# Designing a minibinder against a DUF6884 domain

An isoleucine stands at the start of a helix in the target, a DUF6884 domain-containing protein from Achromobacter. Nearby lie a second helix and a loop bearing two adjacent cysteines. Every structure and binding outcome here came from computation, none from measurement.

Target sequence: MPSTVELQSSIGARDRSAIFGTKRLTLVSCCGAKLGRVAPARLLYHSPMFRKSALWAERKGENWFVLSARHGLVRPDEMLEPYDQTLKAMTKAQRDVWAQGVVSQLRAWATDWNVTSLHITLLAGASYAAWIPLAYDLARVDQPLAGMSIGYRLKWLTEQLTDTVNVP

Starting binder, 85 residues: MIIEKIEEAAKEYPKEKGGLLLFLAEYFKDEGYTTAESILKLFDNAEKEKKSKEPYVFENIMGDEDYDEEEKKEVFKILLKILNQ

All changes were made in the binder. Each variant was built on and compared with the baseline, the best design up to that point. The starting design had no reliable modelled placement on the target.

## Helix 2 and the loop between helices 4 and 5

Given asparagine in place of Glu26, phenylalanine in place of Tyr27 and asparagine in place of Asp30, the first variant was expected to fall short of the baseline in binding. These changes removed two negative charges and a hydroxyl from helix 2. Neither design docked convincingly, so contacts could not explain the loss.

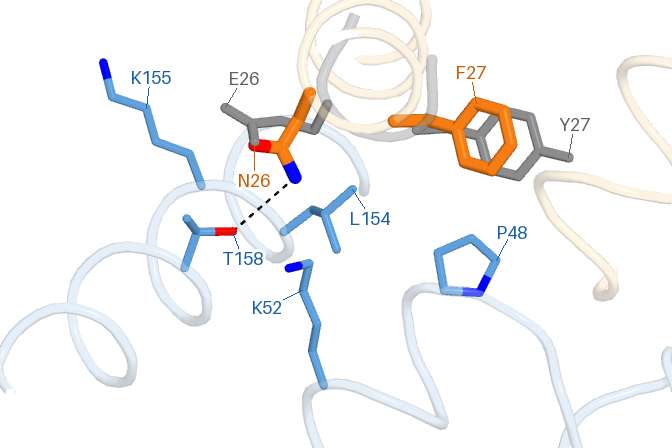
Asparagine in place of Glu26 and phenylalanine in place of Tyr27 near target Pro48, Lys52 and Leu154, with old side chains gray, new ones orange and target residues blue. Only one of the repeated predictions is pictured each time, with dashes for its possible hydrogen bonds; the discussion ignores those that don't recur across predictions.

The complex with arginine in place of Tyr67 was likely no different in strength from the baseline's. Trading an aromatic ring for a positive charge in the loop left the binder's position just as uncertain.

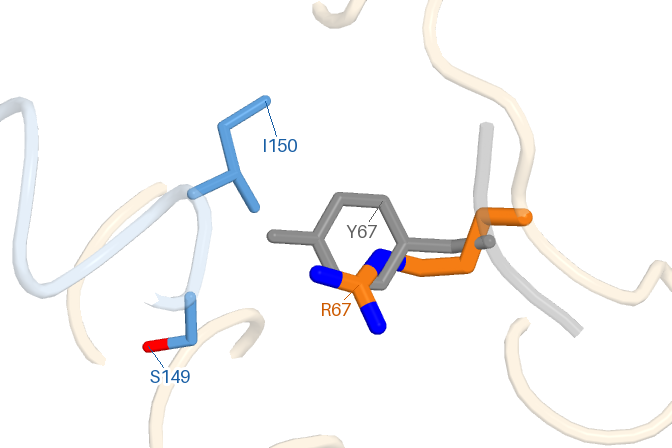
Arginine in place of Tyr67, with target Ser149 and Ile150.

For asparagine in place of Phe23, the predicted verdict was a loss. Helix 2 gave up a large hydrophobic ring for a small polar amide. That may have removed useful packing surface, though no trustworthy complex was available to show it.

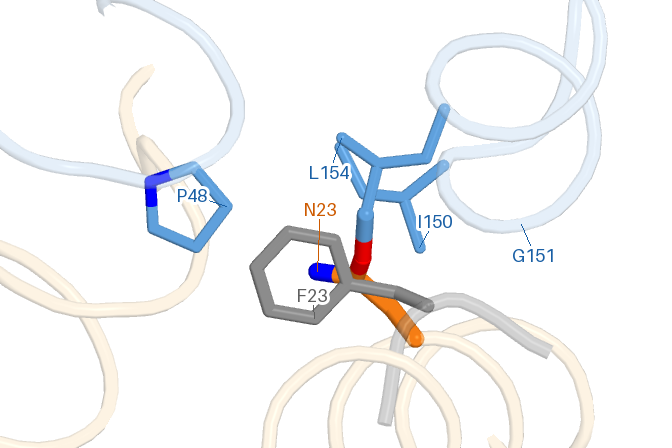
Asparagine in place of Phe23, with target Pro48, Ile150 and Leu154.

Following the introduction of glutamine in place of Gly19, the modelled complex showed impaired binding. Glycine lets a helix approach another surface closely, and a side chain might prevent that. Again, neither design had a dependable placement.

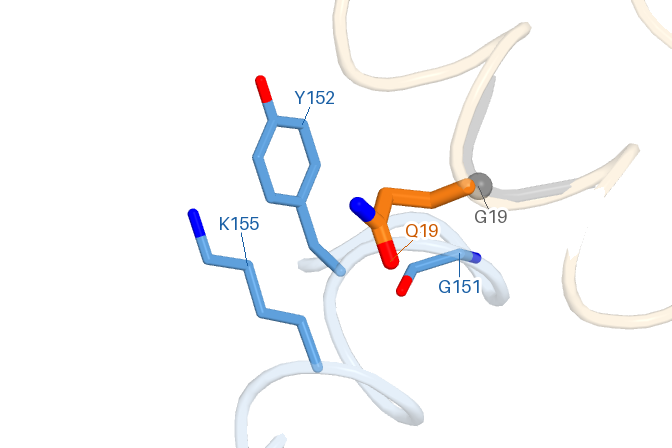
Glutamine in place of Gly19, with the old binder laid onto the new pose beside target Gly151, Tyr152 and Lys155.

The binder bearing aspartate in place of Glu65 was predicted to perform like the baseline. The loop side chain became shorter but kept its charge, and the docking remained unresolved.

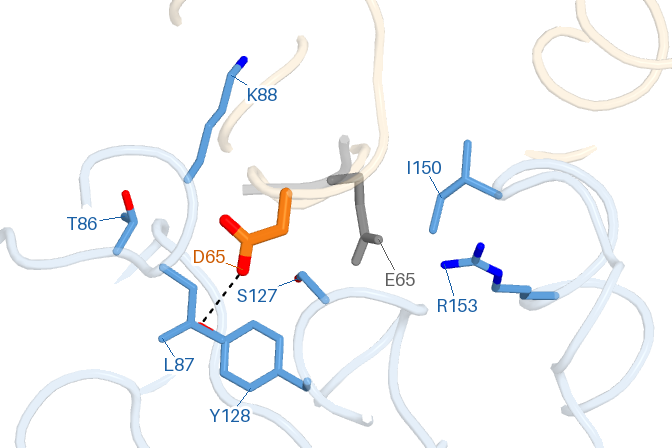
Aspartate in place of Glu65, with target Lys88, Ile150 and Arg153.

What serine in place of Glu16 and phenylalanine in place of Tyr67 produced was weaker predicted binding. Helix 2 lost a charge and the loop a hydroxyl, but there were no reliable contacts to explain the result. The starting design remained the baseline.

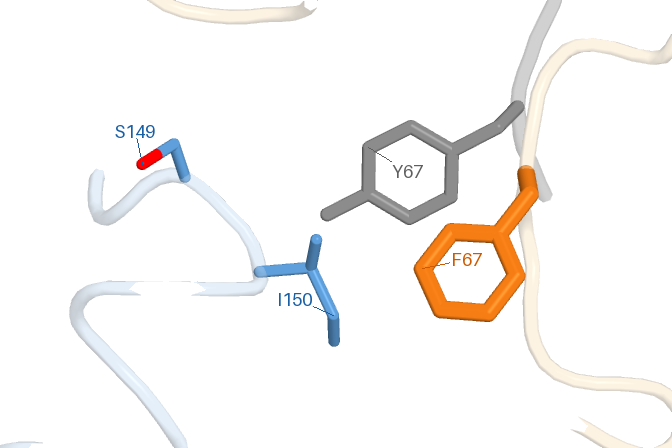
Phenylalanine in place of Tyr67, with target Ser149 and Ile150.

## Side chains of helices 2 and 4

Given isoleucine in place of Glu26, the variant was expected to surpass the baseline in binding by a large margin. The binder now settled into a defined position, with Ile26 of helix 2 against the target's Leu154 and Lys155. Lysine has a long hydrocarbon stem beneath its charge, so these two residues probably offered a nonpolar patch better suited to isoleucine than to glutamate. This variant became the baseline.

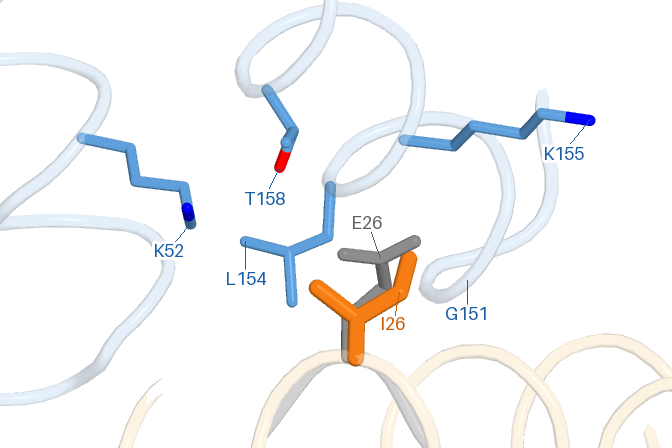
Isoleucine in place of Glu26, with target Lys52, Leu154 and Lys155.

The complex with methionine in place of Leu20 and leucine in place of Ile61 was likely tighter than the baseline's. In helix 2, Leu20 had rested on the target's Ile150, whereas Met20 only grazed it. In helix 4, Leu61 lay against the target's Pro48, as Ile61 had. These contacts did not explain the gain, and neither change could be credited alone. Both were carried forward.

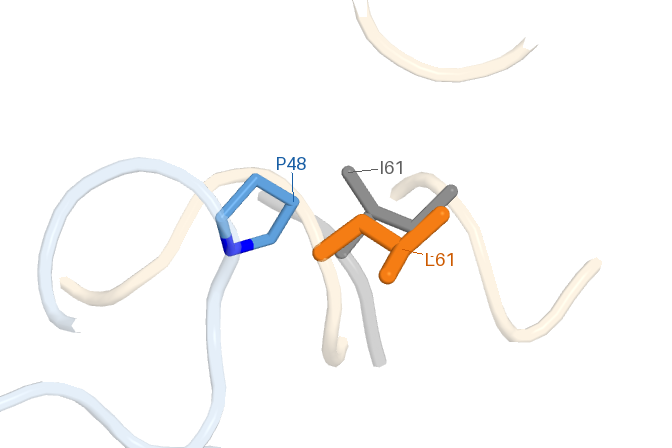
Leucine in place of Ile61, with target Pro48.

## The loop and its neighbouring helices

For proline in place of Lys53 with arginine in place of Tyr67, the predicted verdict was neutral. Position 53, in helix 4, made no lasting target contact either way. Tyr67 had packed against the target's Ile150 and formed hydrogen bonds with that residue's backbone and, through its own backbone, with target Lys88. Arg67 kept only the packing and brought its positive charge close to target Arg153. Those bonds may have mattered little, or the proline may have offset their loss. Neither change was kept.

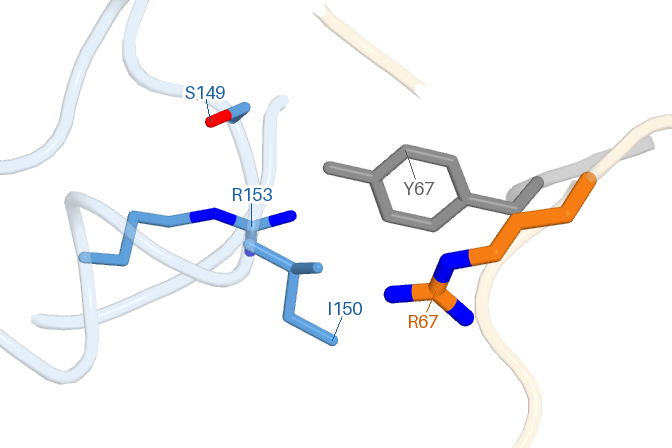
Arginine in place of Tyr67, with target Ser149, Ile150 and Arg153.

Following the introduction of asparagine in place of Gly63, valine in place of Glu65 and histidine in place of Asp66, the modelled complex showed greatly impaired binding. Val65 still lay against the target's Ile150 but could not keep glutamate's salt bridge to target Arg153. His66 packed against target Lys88 as Asp66 had, without the complementary negative charge. Gly63 had brushed target Cys31, Gly32 and Ser47, while Asn63 brushed Gly32 and Ala33.

Elsewhere, binder Met62 lost its contact with target Ile150, and binder Leu22 gained one with target Lys155. Stripping acids from a loop facing basic residues plausibly contributed to the loss, though no change was isolated. The baseline stood.

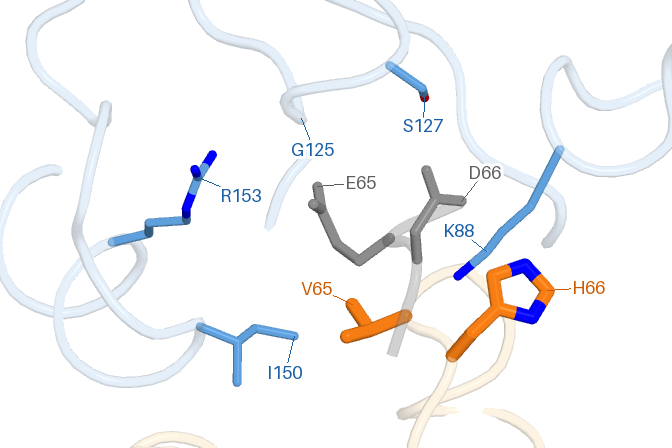
Valine in place of Glu65 and histidine in place of Asp66, with target Lys88, Ile150 and Arg153.

The binder bearing leucine in place of Ile26, arginine in place of Glu65 and tyrosine in place of Glu69 was predicted to underperform the baseline badly. Leu26 preserved the contacts with the target's Leu154 and Lys155, and position 69, in helix 5, stayed out of steady contact. Arg65 lost both the packing on target Ile150 and the salt bridge to target Arg153, and merely skimmed target Lys88. The charge reversal was the likeliest cause, though an unproven one, and the variant was dropped.

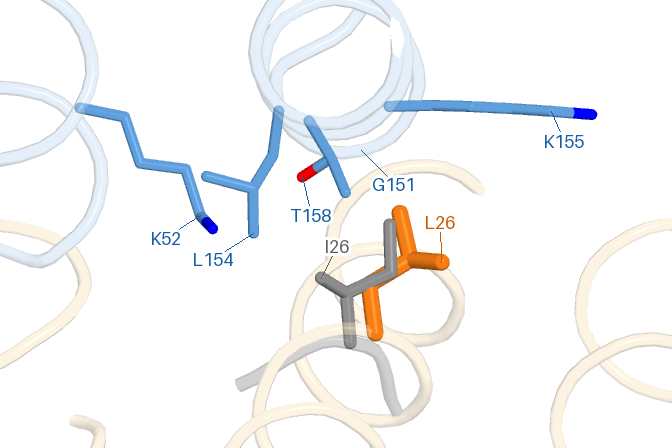
Leucine in place of Ile26, with target Lys52, Leu154 and Lys155.

## Helices 3 and 4

What alanine in place of Leu42, proline in place of Lys53 and glutamate in place of Pro55 produced was tighter predicted binding. Position 42 lay in helix 3 and the others in helix 4, and none held a steady target contact before or after. However, binder Asp64 gained a hydrogen bond to the backbone of target Cys31. The changes may have acted indirectly by adjusting how the loop was presented. All three entered the baseline, with no way to divide the credit.

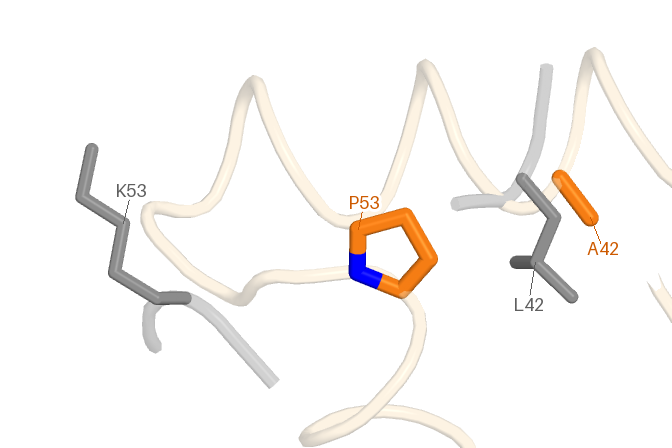
Alanine in place of Leu42 and proline in place of Lys53, with no target residue close enough to be drawn.

## The face of helix 2

Given isoleucine in place of Leu22, serine in place of Phe23 and tyrosine in place of Ile26, the variant was expected to fall far short of the baseline in binding. Leu22 had lain against the target's Gly151 and Tyr152, Phe23 against its Pro48, Met49, Ile150 and Leu154, and Ile26 against its Leu154 and Lys155. The variant could no longer be placed reliably. Losing the ring at 23 was a plausible cause, consistent with the earlier asparagine result, but the other changes may have shared the blame.

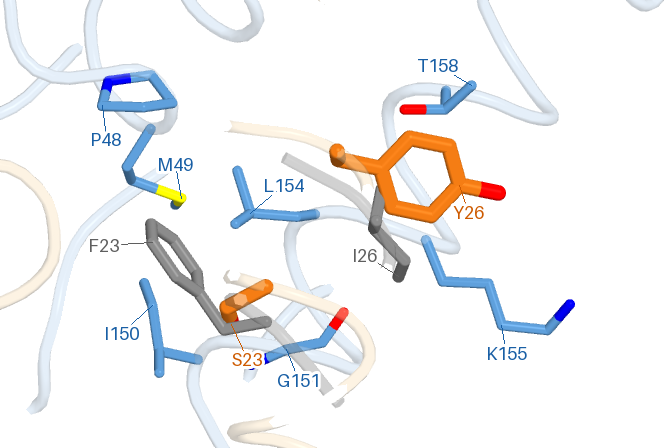
Serine in place of Phe23 and tyrosine in place of Ile26, with target Pro48, Met49, Ile150, Leu154 and Lys155.

The complex with methionine in place of Gly19 and glutamate in place of Asp30 was likely far looser than the baseline's. Gly19 had formed a backbone-to-backbone hydrogen bond with the target's Gly151, and Asp30 a salt bridge with its Lys52. The variant had no credible docking. Glutamate preserved the charge, so crowding at position 19 seemed the likelier cause, as the earlier glutamine also suggested.

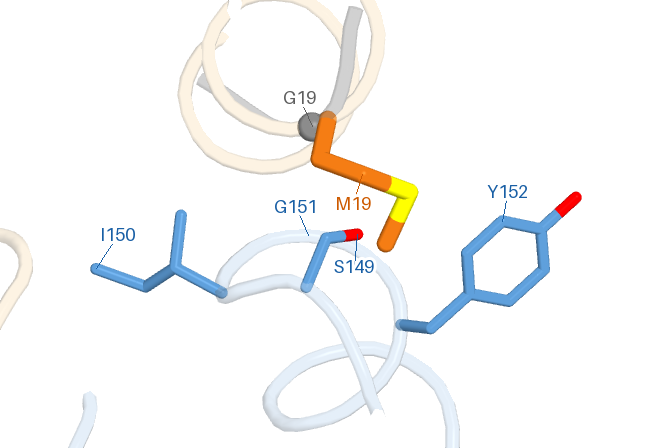
Methionine in place of Gly19, with the variant laid onto the earlier design's pose beside target Ile150, Gly151 and Tyr152.

For leucine in place of Phe23, phenylalanine in place of Leu61 and phenylalanine in place of Tyr67, the predicted verdict was a large loss. In the baseline, Phe23 had covered the target's hydrophobic patch, Leu61 had met its Pro48 and Tyr67 its Ile150. The variant's placement became uncertain. All three replacements were hydrophobic, which suggested that shape mattered too, although the lost hydroxyl could also have contributed.

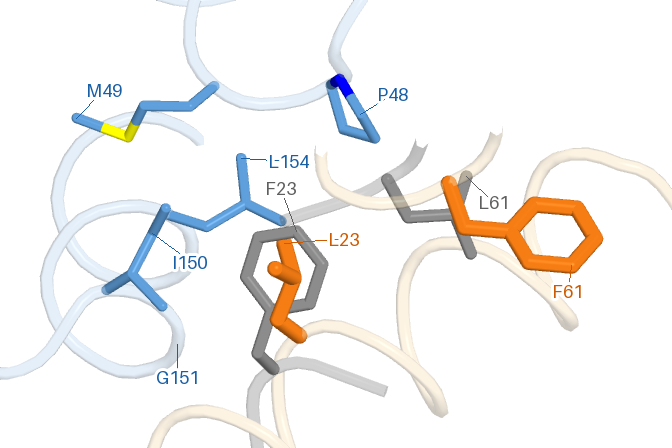
Leucine in place of Phe23 and phenylalanine in place of Leu61, with target Pro48, Met49, Ile150 and Leu154.

## The whole interface

The best design carried Met20, Ile26, Ala42, Pro53, Glu55 and Leu61. It had a confidently modelled interface and was predicted to bind far better than the start.

Final sequence: MIIEKIEEAAKEYPKEKGGMLLFLAIYFKDEGYTTAESILKAFDNAEKEKKSPEEYVFENLMGDEDYDEEEKKEVFKILLKILNQ

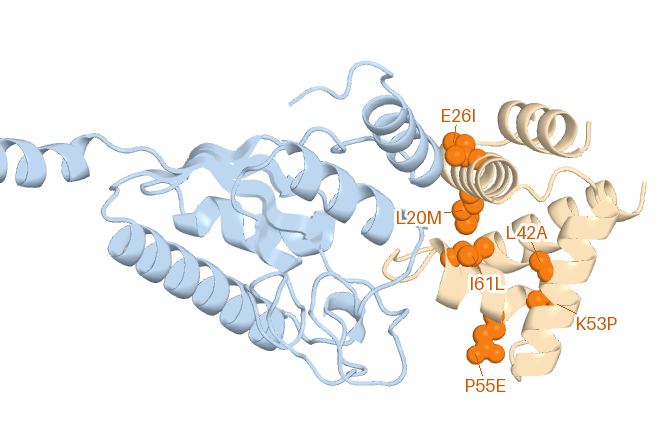
The final complex, with the target pale blue, the binder pale orange and side chains that differ from the start as orange spheres.

The predictions favored a hydrophobic face on helix 2. Binder Phe23 covered target Pro48, Met49, Ile150 and Leu154, and Ile26, the only change to bring a gain on its own, met target Leu154 and Lys155. Gly19 left room for a backbone hydrogen bond to target Gly151. Around them, binder Leu22 packed against target Gly151 and Tyr152, binder Tyr27 and Leu61 against target Pro48, and binder Met62 and Tyr67 against target Ile150.

At the edges, the predictions favored acidic side chains: binder Asp30 paired with target Lys52, Glu65 with target Arg153, and Asp64 with the backbone of target Cys31 and Gly32. Binder Lys15 added a hydrogen bond to the backbone of target Gly147 and packed against target Ser149.

They argued against adding a side chain at binder position 19 or a small polar one at 23. Less directly, since those changes came in groups, they also argued against any smaller residue at 23 and against neutralizing or reversing the charge at 65.